Substitutions in a minibinder against an Activator of Hsp90 ATPase 1 family protein

The target is an Activator of Hsp90 ATPase 1 family protein from Sphingobacteriaceae, or possibly one domain of it.

Target sequence: MKNQICVTAQMLIRKPVEQVFQAFIDPAITVHFWFTKSSGKLETGKTIIWEWEMYAVKSTVKVKDIITNEKITVRWGPPETLVEFNFKSLSIDRTYVTIYQKDFQQSGD

The site combines an exposed strand edge with a neighbouring hydrophobic surface, formed by strands and short helices.

Starting binder, 63 residues: MEITVPRPDGDNAELGALMAALSIARDYALRQLLDVDLTFRARSDDDAPPPDTYDVIVTIERQ

Modelled complex:
């Protein structure tokens, strides 16, 4: 039985919800603030590879669900975790983003 | 709690700050999950936040 930890990070982003949501879907945007390379856009049911080239690190992302402008749910590993990106439009140019990550497994690293 | 991060350059600076804060919180959570002697990690060590920074709200919970 695994110990469960949940980590949440949240922030108000001063951009329209459509723009914020696309920043996570389209790697042409995401590489400017997070990973450096991706095998493709996030699409439900697909497996995507994210890379941080400066560290020679690759991660596998299994896309579980996408609700346009509202939520992205993936399994991201290693280590295998569940990650939910939640987007809430507060106004025309304000989006509140909440990211949950859970199902951490203890690593021997 | 809040984590203070430097402002990245570019149109997606706020998103960059958000992802940086998540990474810090994940690292802290992994250390607490191991339930070993924890070394306190001071964020940004005693310095005042730079003028161009973001504060990001983070929670860590054991379930």
């Amino acid at each position: 039985m695994k110990n469960q930890i949940c980590v949440t990070a949240q922030m108000l982003i001063r951009k329209p919800v459509e723009q914020v949501f696309q920043a996570f879907i389209d790697p042409a945007i995401t590489v400017h603030f997070w990973f450096t390379k991706s095998s493709g856009k996030l699409e439900t049911g697909k497996t995507i590879i994210w890379e941080w080239e400066m560290y020679a690190v690759k991660s596998t992302v299994k896309v579980k669900d996408i609700i346009t402008n509202e939520k992205i749910t993936v399994r991201w590993g290693p280590p295998e975790t569940l990650v939910e990106f939640n987007f809430k439009s507060l106004s025309i140019d304000r989006t509140y983003v909440t990211i949950y990550q859970k199902d951490f497994q203890q690593s021997g690293d | 709690m809040e984590i203070t991060v430097p402002r990245p350059d570019g149109d997606n600076a706020e998103l960059g700050a958000l992802m940086a804060a998540l990474s810090i919180a994940r690292d802290y959570a992994l250390r607490q999950l191991l339930d070993v002697d924890l070394t306190f990690r001071a964020r940004s060590d005693d310095d005042a936040p730079p003028p161009d920074t973001y504060d990001v709200i983070v929670t860590i919970e054991r379930q």

The binder's third strand pairs with target Q4, C6, T8 and Q10 through backbone hydrogen bonds. Its helix lies across target M11, I13, F24, F33, V97 and I99, reaching Q101 and F104. All structures and binding outcomes here are model predictions, not measurements. Each variant is built on and compared with the reference, the best design so far, initially the starting binder.

1. V58→L. Binder V58, in the pairing strand, rests against target A9. Predicted binding is about the same, and valine stays. Leucine only grazes target T8 and A9, so its extra bulk seems to add nothing.

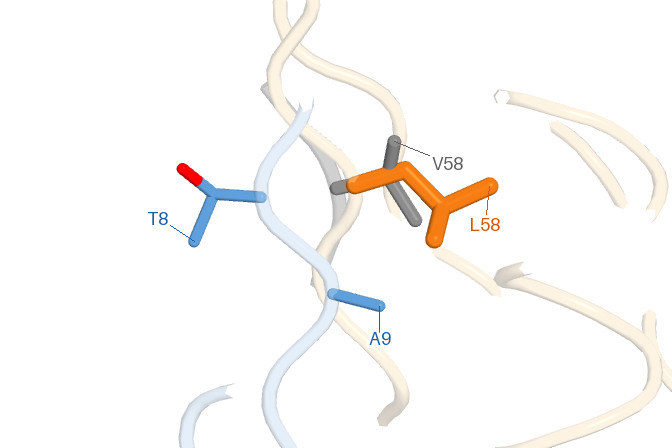
V58→L beside target T8 and A9, with the old side chain gray, the new one orange and target residues blue. The close-ups each come from a single predicted structure, whose polar contacts are dashed; the text counts only contacts that most of the models share.

2. L15→F + R26→I. In the binder helix, L15 touches target I13, F24 and F33, while R26 meets target Q101 and F104. The pair is predicted to be harmful and is dropped. The binder cannot be placed reliably; crowding by phenylalanine or loss of arginine's reach could be responsible.

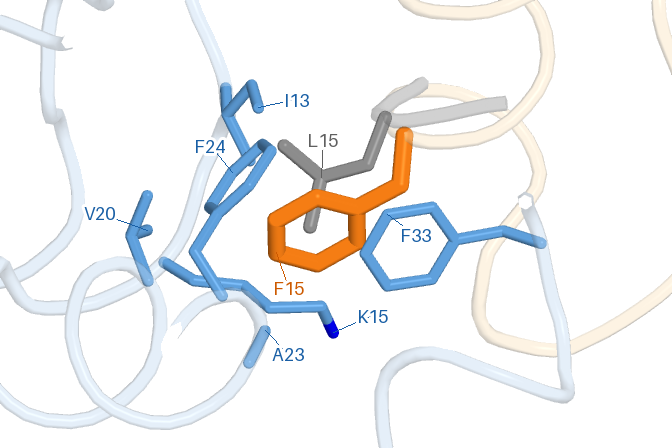
L15→F among target I13, F24 and F33.

3. L18→K. Binder L18 points from the helix into target A9, Q10, M11, V97 and I99. This variant is predicted to bind worse, so leucine stays. No dependable complex emerges, probably because burying a charge in this largely nonpolar patch is costly.

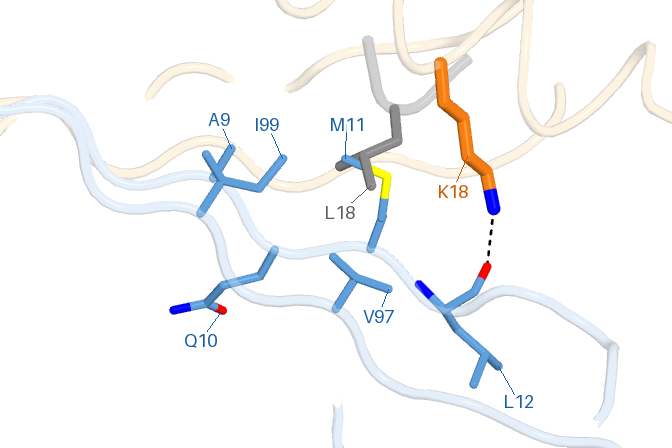
L18→K among target A9, M11, V97 and I99.

4. E61→D. Binder E61 pairs through its backbone with target C6. The change is predicted to be harmless but offers no gain and is not kept. Aspartate preserves the pairing, as expected for a bond that does not involve the side chain.

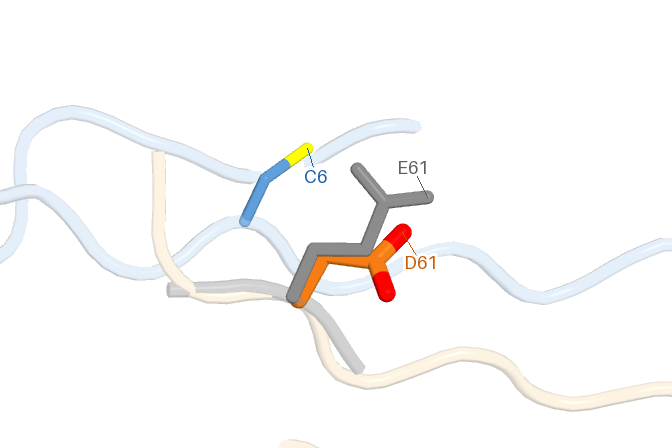
E61→D beside target C6.

5. L18→D. The binder's leucine sits against target A9, Q10, M11, V97 and I99. Aspartate is predicted to be harmful and is rejected. The binding arrangement is again uncertain, and the failure of both charges suggests a need for a hydrophobic side chain.

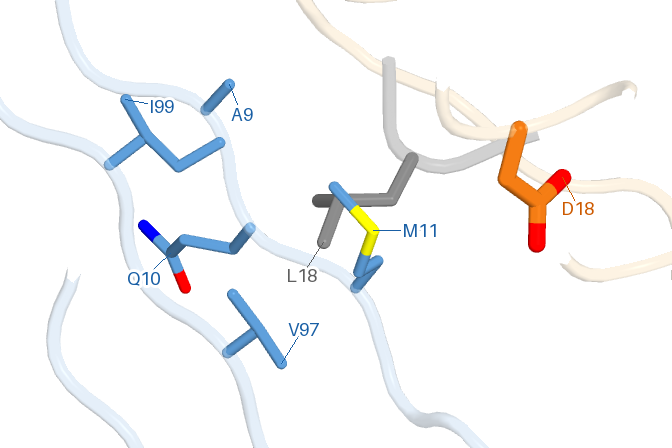
L18→D among target A9, M11, V97 and I99.

6. R26→K. Binder R26 lies against target Q101 and F104. Modelled binding hardly changes, and the reference stands. Lysine keeps only the contact with target F104, but another long, positive side chain is apparently an adequate substitute.

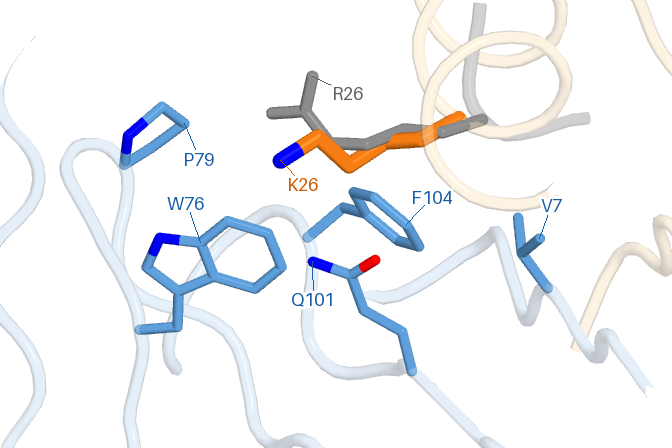
R26→K near target W76, Q101 and F104.

7. E14→Y. Early in the helix, binder E14 touches target M11, I13 and R14, forming a salt bridge with R14 and a hydrogen bond to its backbone. Tyrosine is predicted to be harmless, though it is not adopted. It retains only target M11, while binder L34 gains target I5. The contacts do not explain why losing the polar bonds costs so little.

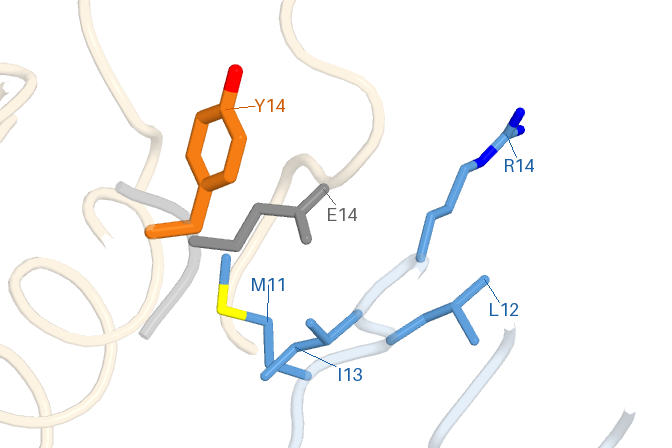
E14→Y beside target M11, I13 and R14.

8. E14→I + V56→N. Binder E14 bonds to target R14, and both it and binder strand residue V56 touch target M11. The variant is predicted to bind worse and is discarded. It has no reliable placement. Since tyrosine is tolerated at position 14, polar asparagine beside the methionine is a plausible cause, but neither substitution is tested alone.

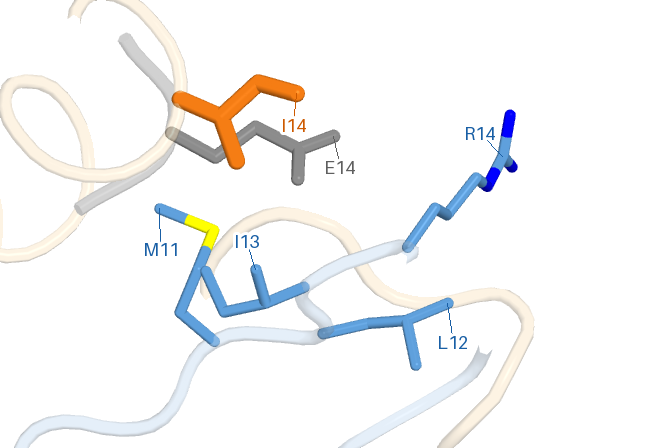
E14→I beside target M11, I13 and R14.

9. I57→F. Binder I57 pairs with the backbone of target Q10 and also rests against that residue. Binding is predicted to be similar, leaving the reference unchanged. Phenylalanine keeps both interactions, apparently doing the same job as isoleucine.

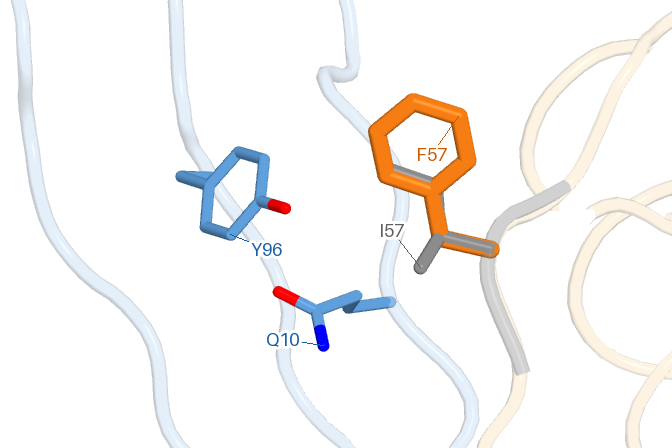
I57→F near target Q10 and Y96.

10. E61→R. The binder's glutamate contacts only target C6, backbone to backbone. This variant is predicted to bind better and becomes the reference. The pairing persists, binder L34 replaces L33 against target I5, and helix contacts from binder A17 to target M11 and from R26 to target F104 disappear. Arginine gains no partner, so the reason is unclear; altered overall charge may contribute.

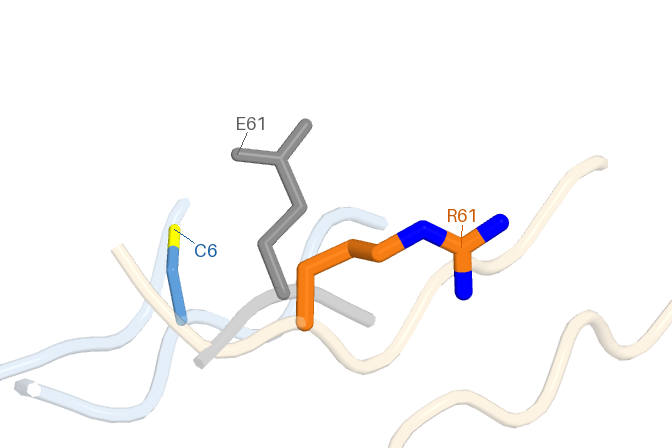
E61→R beside target C6.

11. L30→R + I57→F. Late in the helix, binder L30 touches target P79 and F104, while binder I57 meets target Q10. The pair is predicted to bind far better, and both substitutions carry forward. Arginine has no lasting target contact, and phenylalanine keeps Q10. Binder A17 and A25 now touch target M11 and V7, respectively, and binder R26 hydrogen-bonds to target Q101. The helix may be seated better. The earlier neutrality of I57→F points toward L30→R or a combined effect.

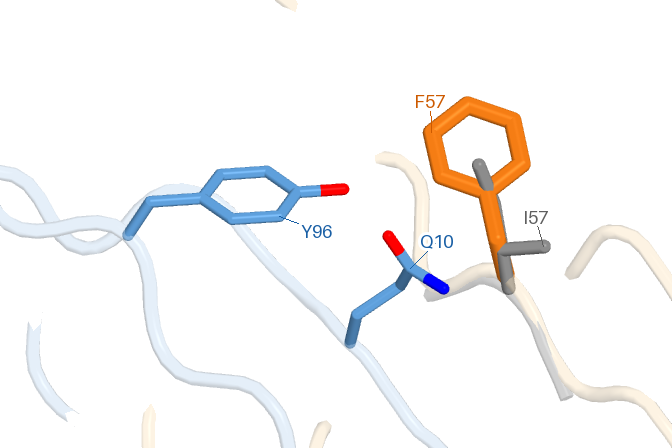
I57→F with target Q10 and Y96.

12. R26→S. Binder R26 now lies against target W76, Q101 and F104, hydrogen-bonding to Q101. Serine is predicted to be harmful and is not kept. It preserves the hydrogen bond and the F104 contact but misses W76, suggesting that side-chain length matters.

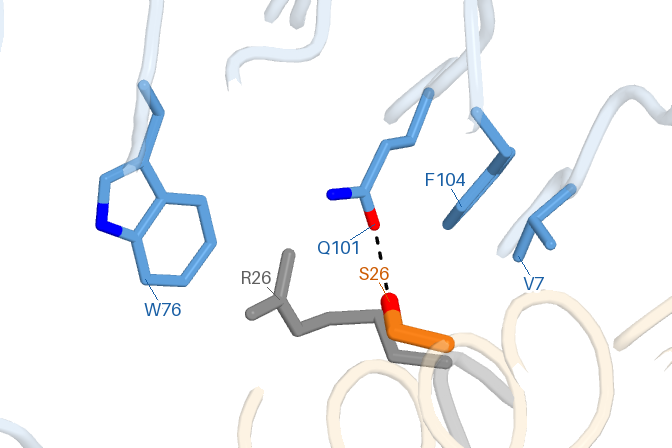
R26→S near target W76, Q101 and F104.

13. L22→M + Q63→A. In mid-helix, binder L22 touches target A9 and I99; the binder's terminal Q63 pairs with target Q4 and touches C6. Predicted binding is far worse, and both are dropped. Methionine additionally reaches target V7 and Q101, while alanine keeps the pairing but loses C6. Binder A25 leaves target V7, so methionine may displace the helix, although either substitution could be responsible.

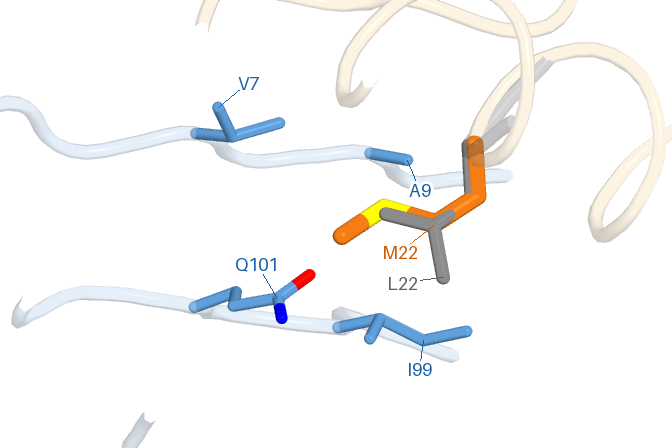
L22→M among target V7, A9, I99 and Q101.

14. L18→I + F57→W. Binder L18 occupies the patch around target M11 and V97, and binder F57 leans on target Q10. Together the changes are predicted to be harmful, so the reference holds. Isoleucine keeps all of leucine's partners, whereas tryptophan retains only the backbone pairing. Lost packing against Q10 is a possible cause, as is isoleucine's different branching.

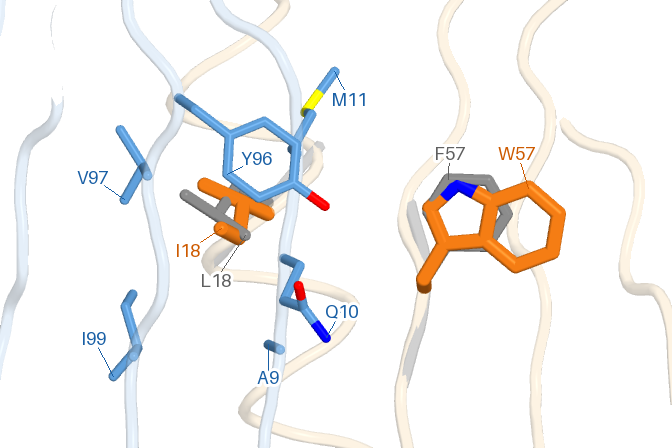
L18→I + F57→W with target Q10, M11, Y96 and V97.

15. Y54→L. In a binder loop, Y54 now touches and hydrogen-bonds to target R14. Leucine is predicted to be helpful and joins the reference. It still touches R14, without the hydrogen bond. That bond seems dispensable, but the contacts do not account for the gain.

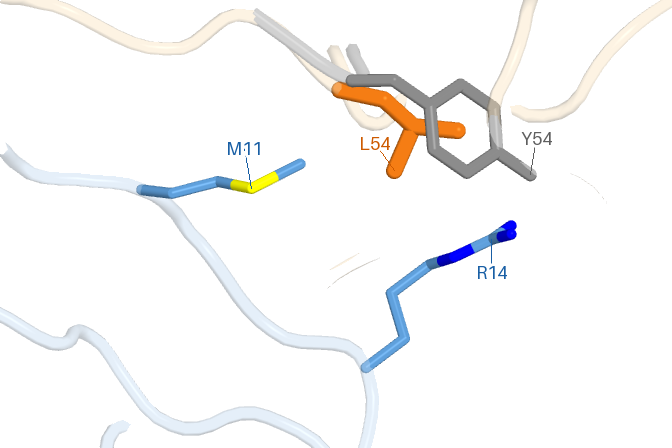
Y54→L near target M11 and R14.

16. R26→S. In the updated reference, binder R26 still spans target W76, Q101 and F104. The variant is predicted to bind far worse, and arginine stays. Serine again bonds to Q101 but misses W76, and binder A25, D52 and F57 lose packing against target V7, L12 and Q10, respectively. The loosening appears to spread across the interface.

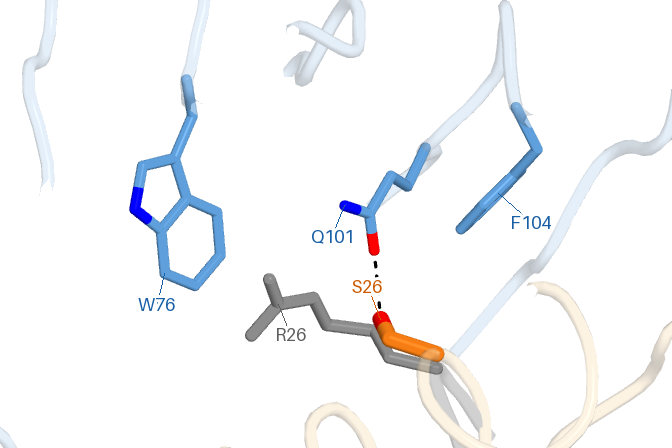
R26→S with target W76, Q101 and F104.

17. F57→N. Binder F57 both pairs with and lies against target Q10. Asparagine is predicted to be very harmful and is rejected. Only the backbone pairing survives here, and binder D11 loses its salt bridge to target K15. A small polar residue probably covers Q10 poorly and favors the strand less.

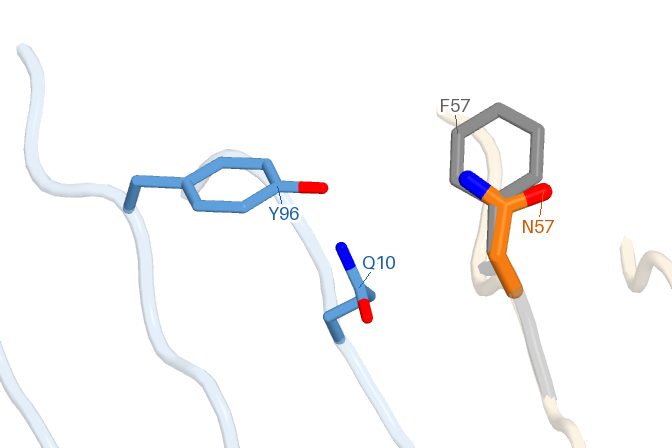
F57→N near target Q10 and Y96.

18. T53→Q. Binder loop residue T53 just brushes target L12. The substitution is predicted to be harmless, with no gain, and threonine stays. Glutamine is equally peripheral, which likely explains the tolerance.

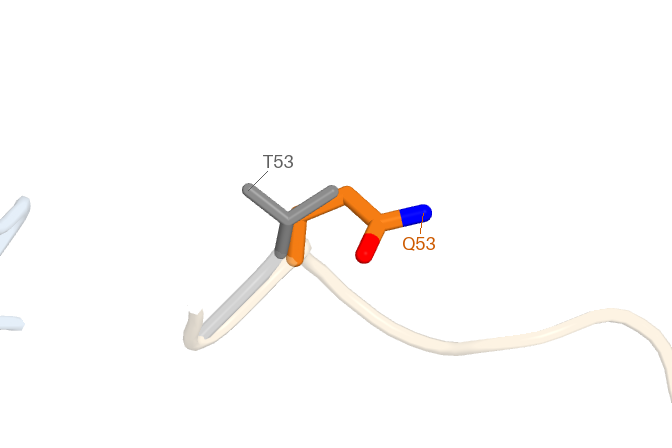
T53→Q, with no target residue near enough to be drawn.

19. V5→F + R26→S. Binder V5, in the first strand, has no consistent target partner; binder R26 meets target W76, Q101 and F104. The pair is predicted to bind worse and is dropped. Phenylalanine finds no partner either, and serine keeps only the Q101 hydrogen bond. Given its earlier results, serine is the likely cause.

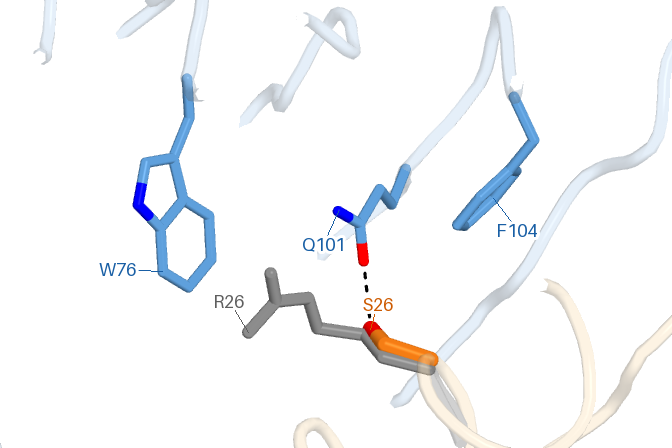
R26→S beside target W76, Q101 and F104.

The best design is variant 15, carrying L30→R + Y54→L + I57→F + E61→R. It is predicted to bind far better than the starting binder, and its interface is modelled with confidence.

Final sequence: MEITVPRPDGDNAELGALMAALSIARDYARRQLLDVDLTFRARSDDDAPPPDTLDVFVTIRRQ

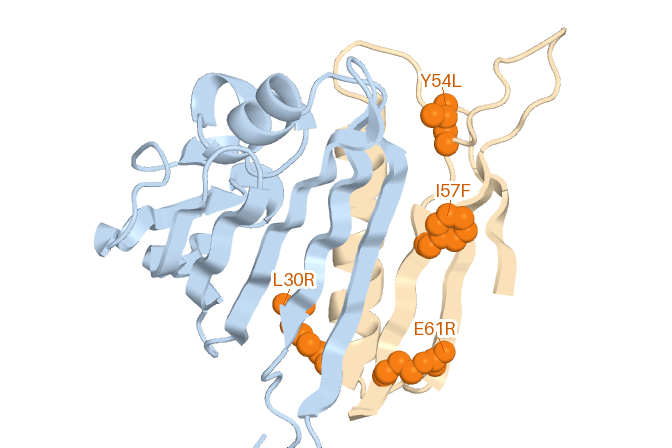
The final complex, with the target pale blue, the binder pale orange and side chains changed from the start as orange spheres.

For this target, the predictions favor a binder strand, positions 57 to 63, paired with the target's edge from Q10 to Q4, beside a helix that sets L15, L18, M19 and L22 on the hydrophobic surface. They favor a long side chain at binder position 26, where arginine reaches target W76, Q101 and F104, and phenylalanine or isoleucine at 57 to cover target Q10. At the rim, the best model has arginine at binder positions 30 and 61 and leucine at 54, though their direct contacts explain little. Binder D11, E14 and D52 form salt bridges with target K15, R14 and R94, respectively, but E14 appears replaceable by tyrosine in the starting design.

The predictions argue against a charge at binder position 18, serine at 26 and asparagine at 57. Reshaping the helix leucines, or placing asparagine at 56 or tryptophan at 57, also looks risky, although that evidence comes only from paired substitutions.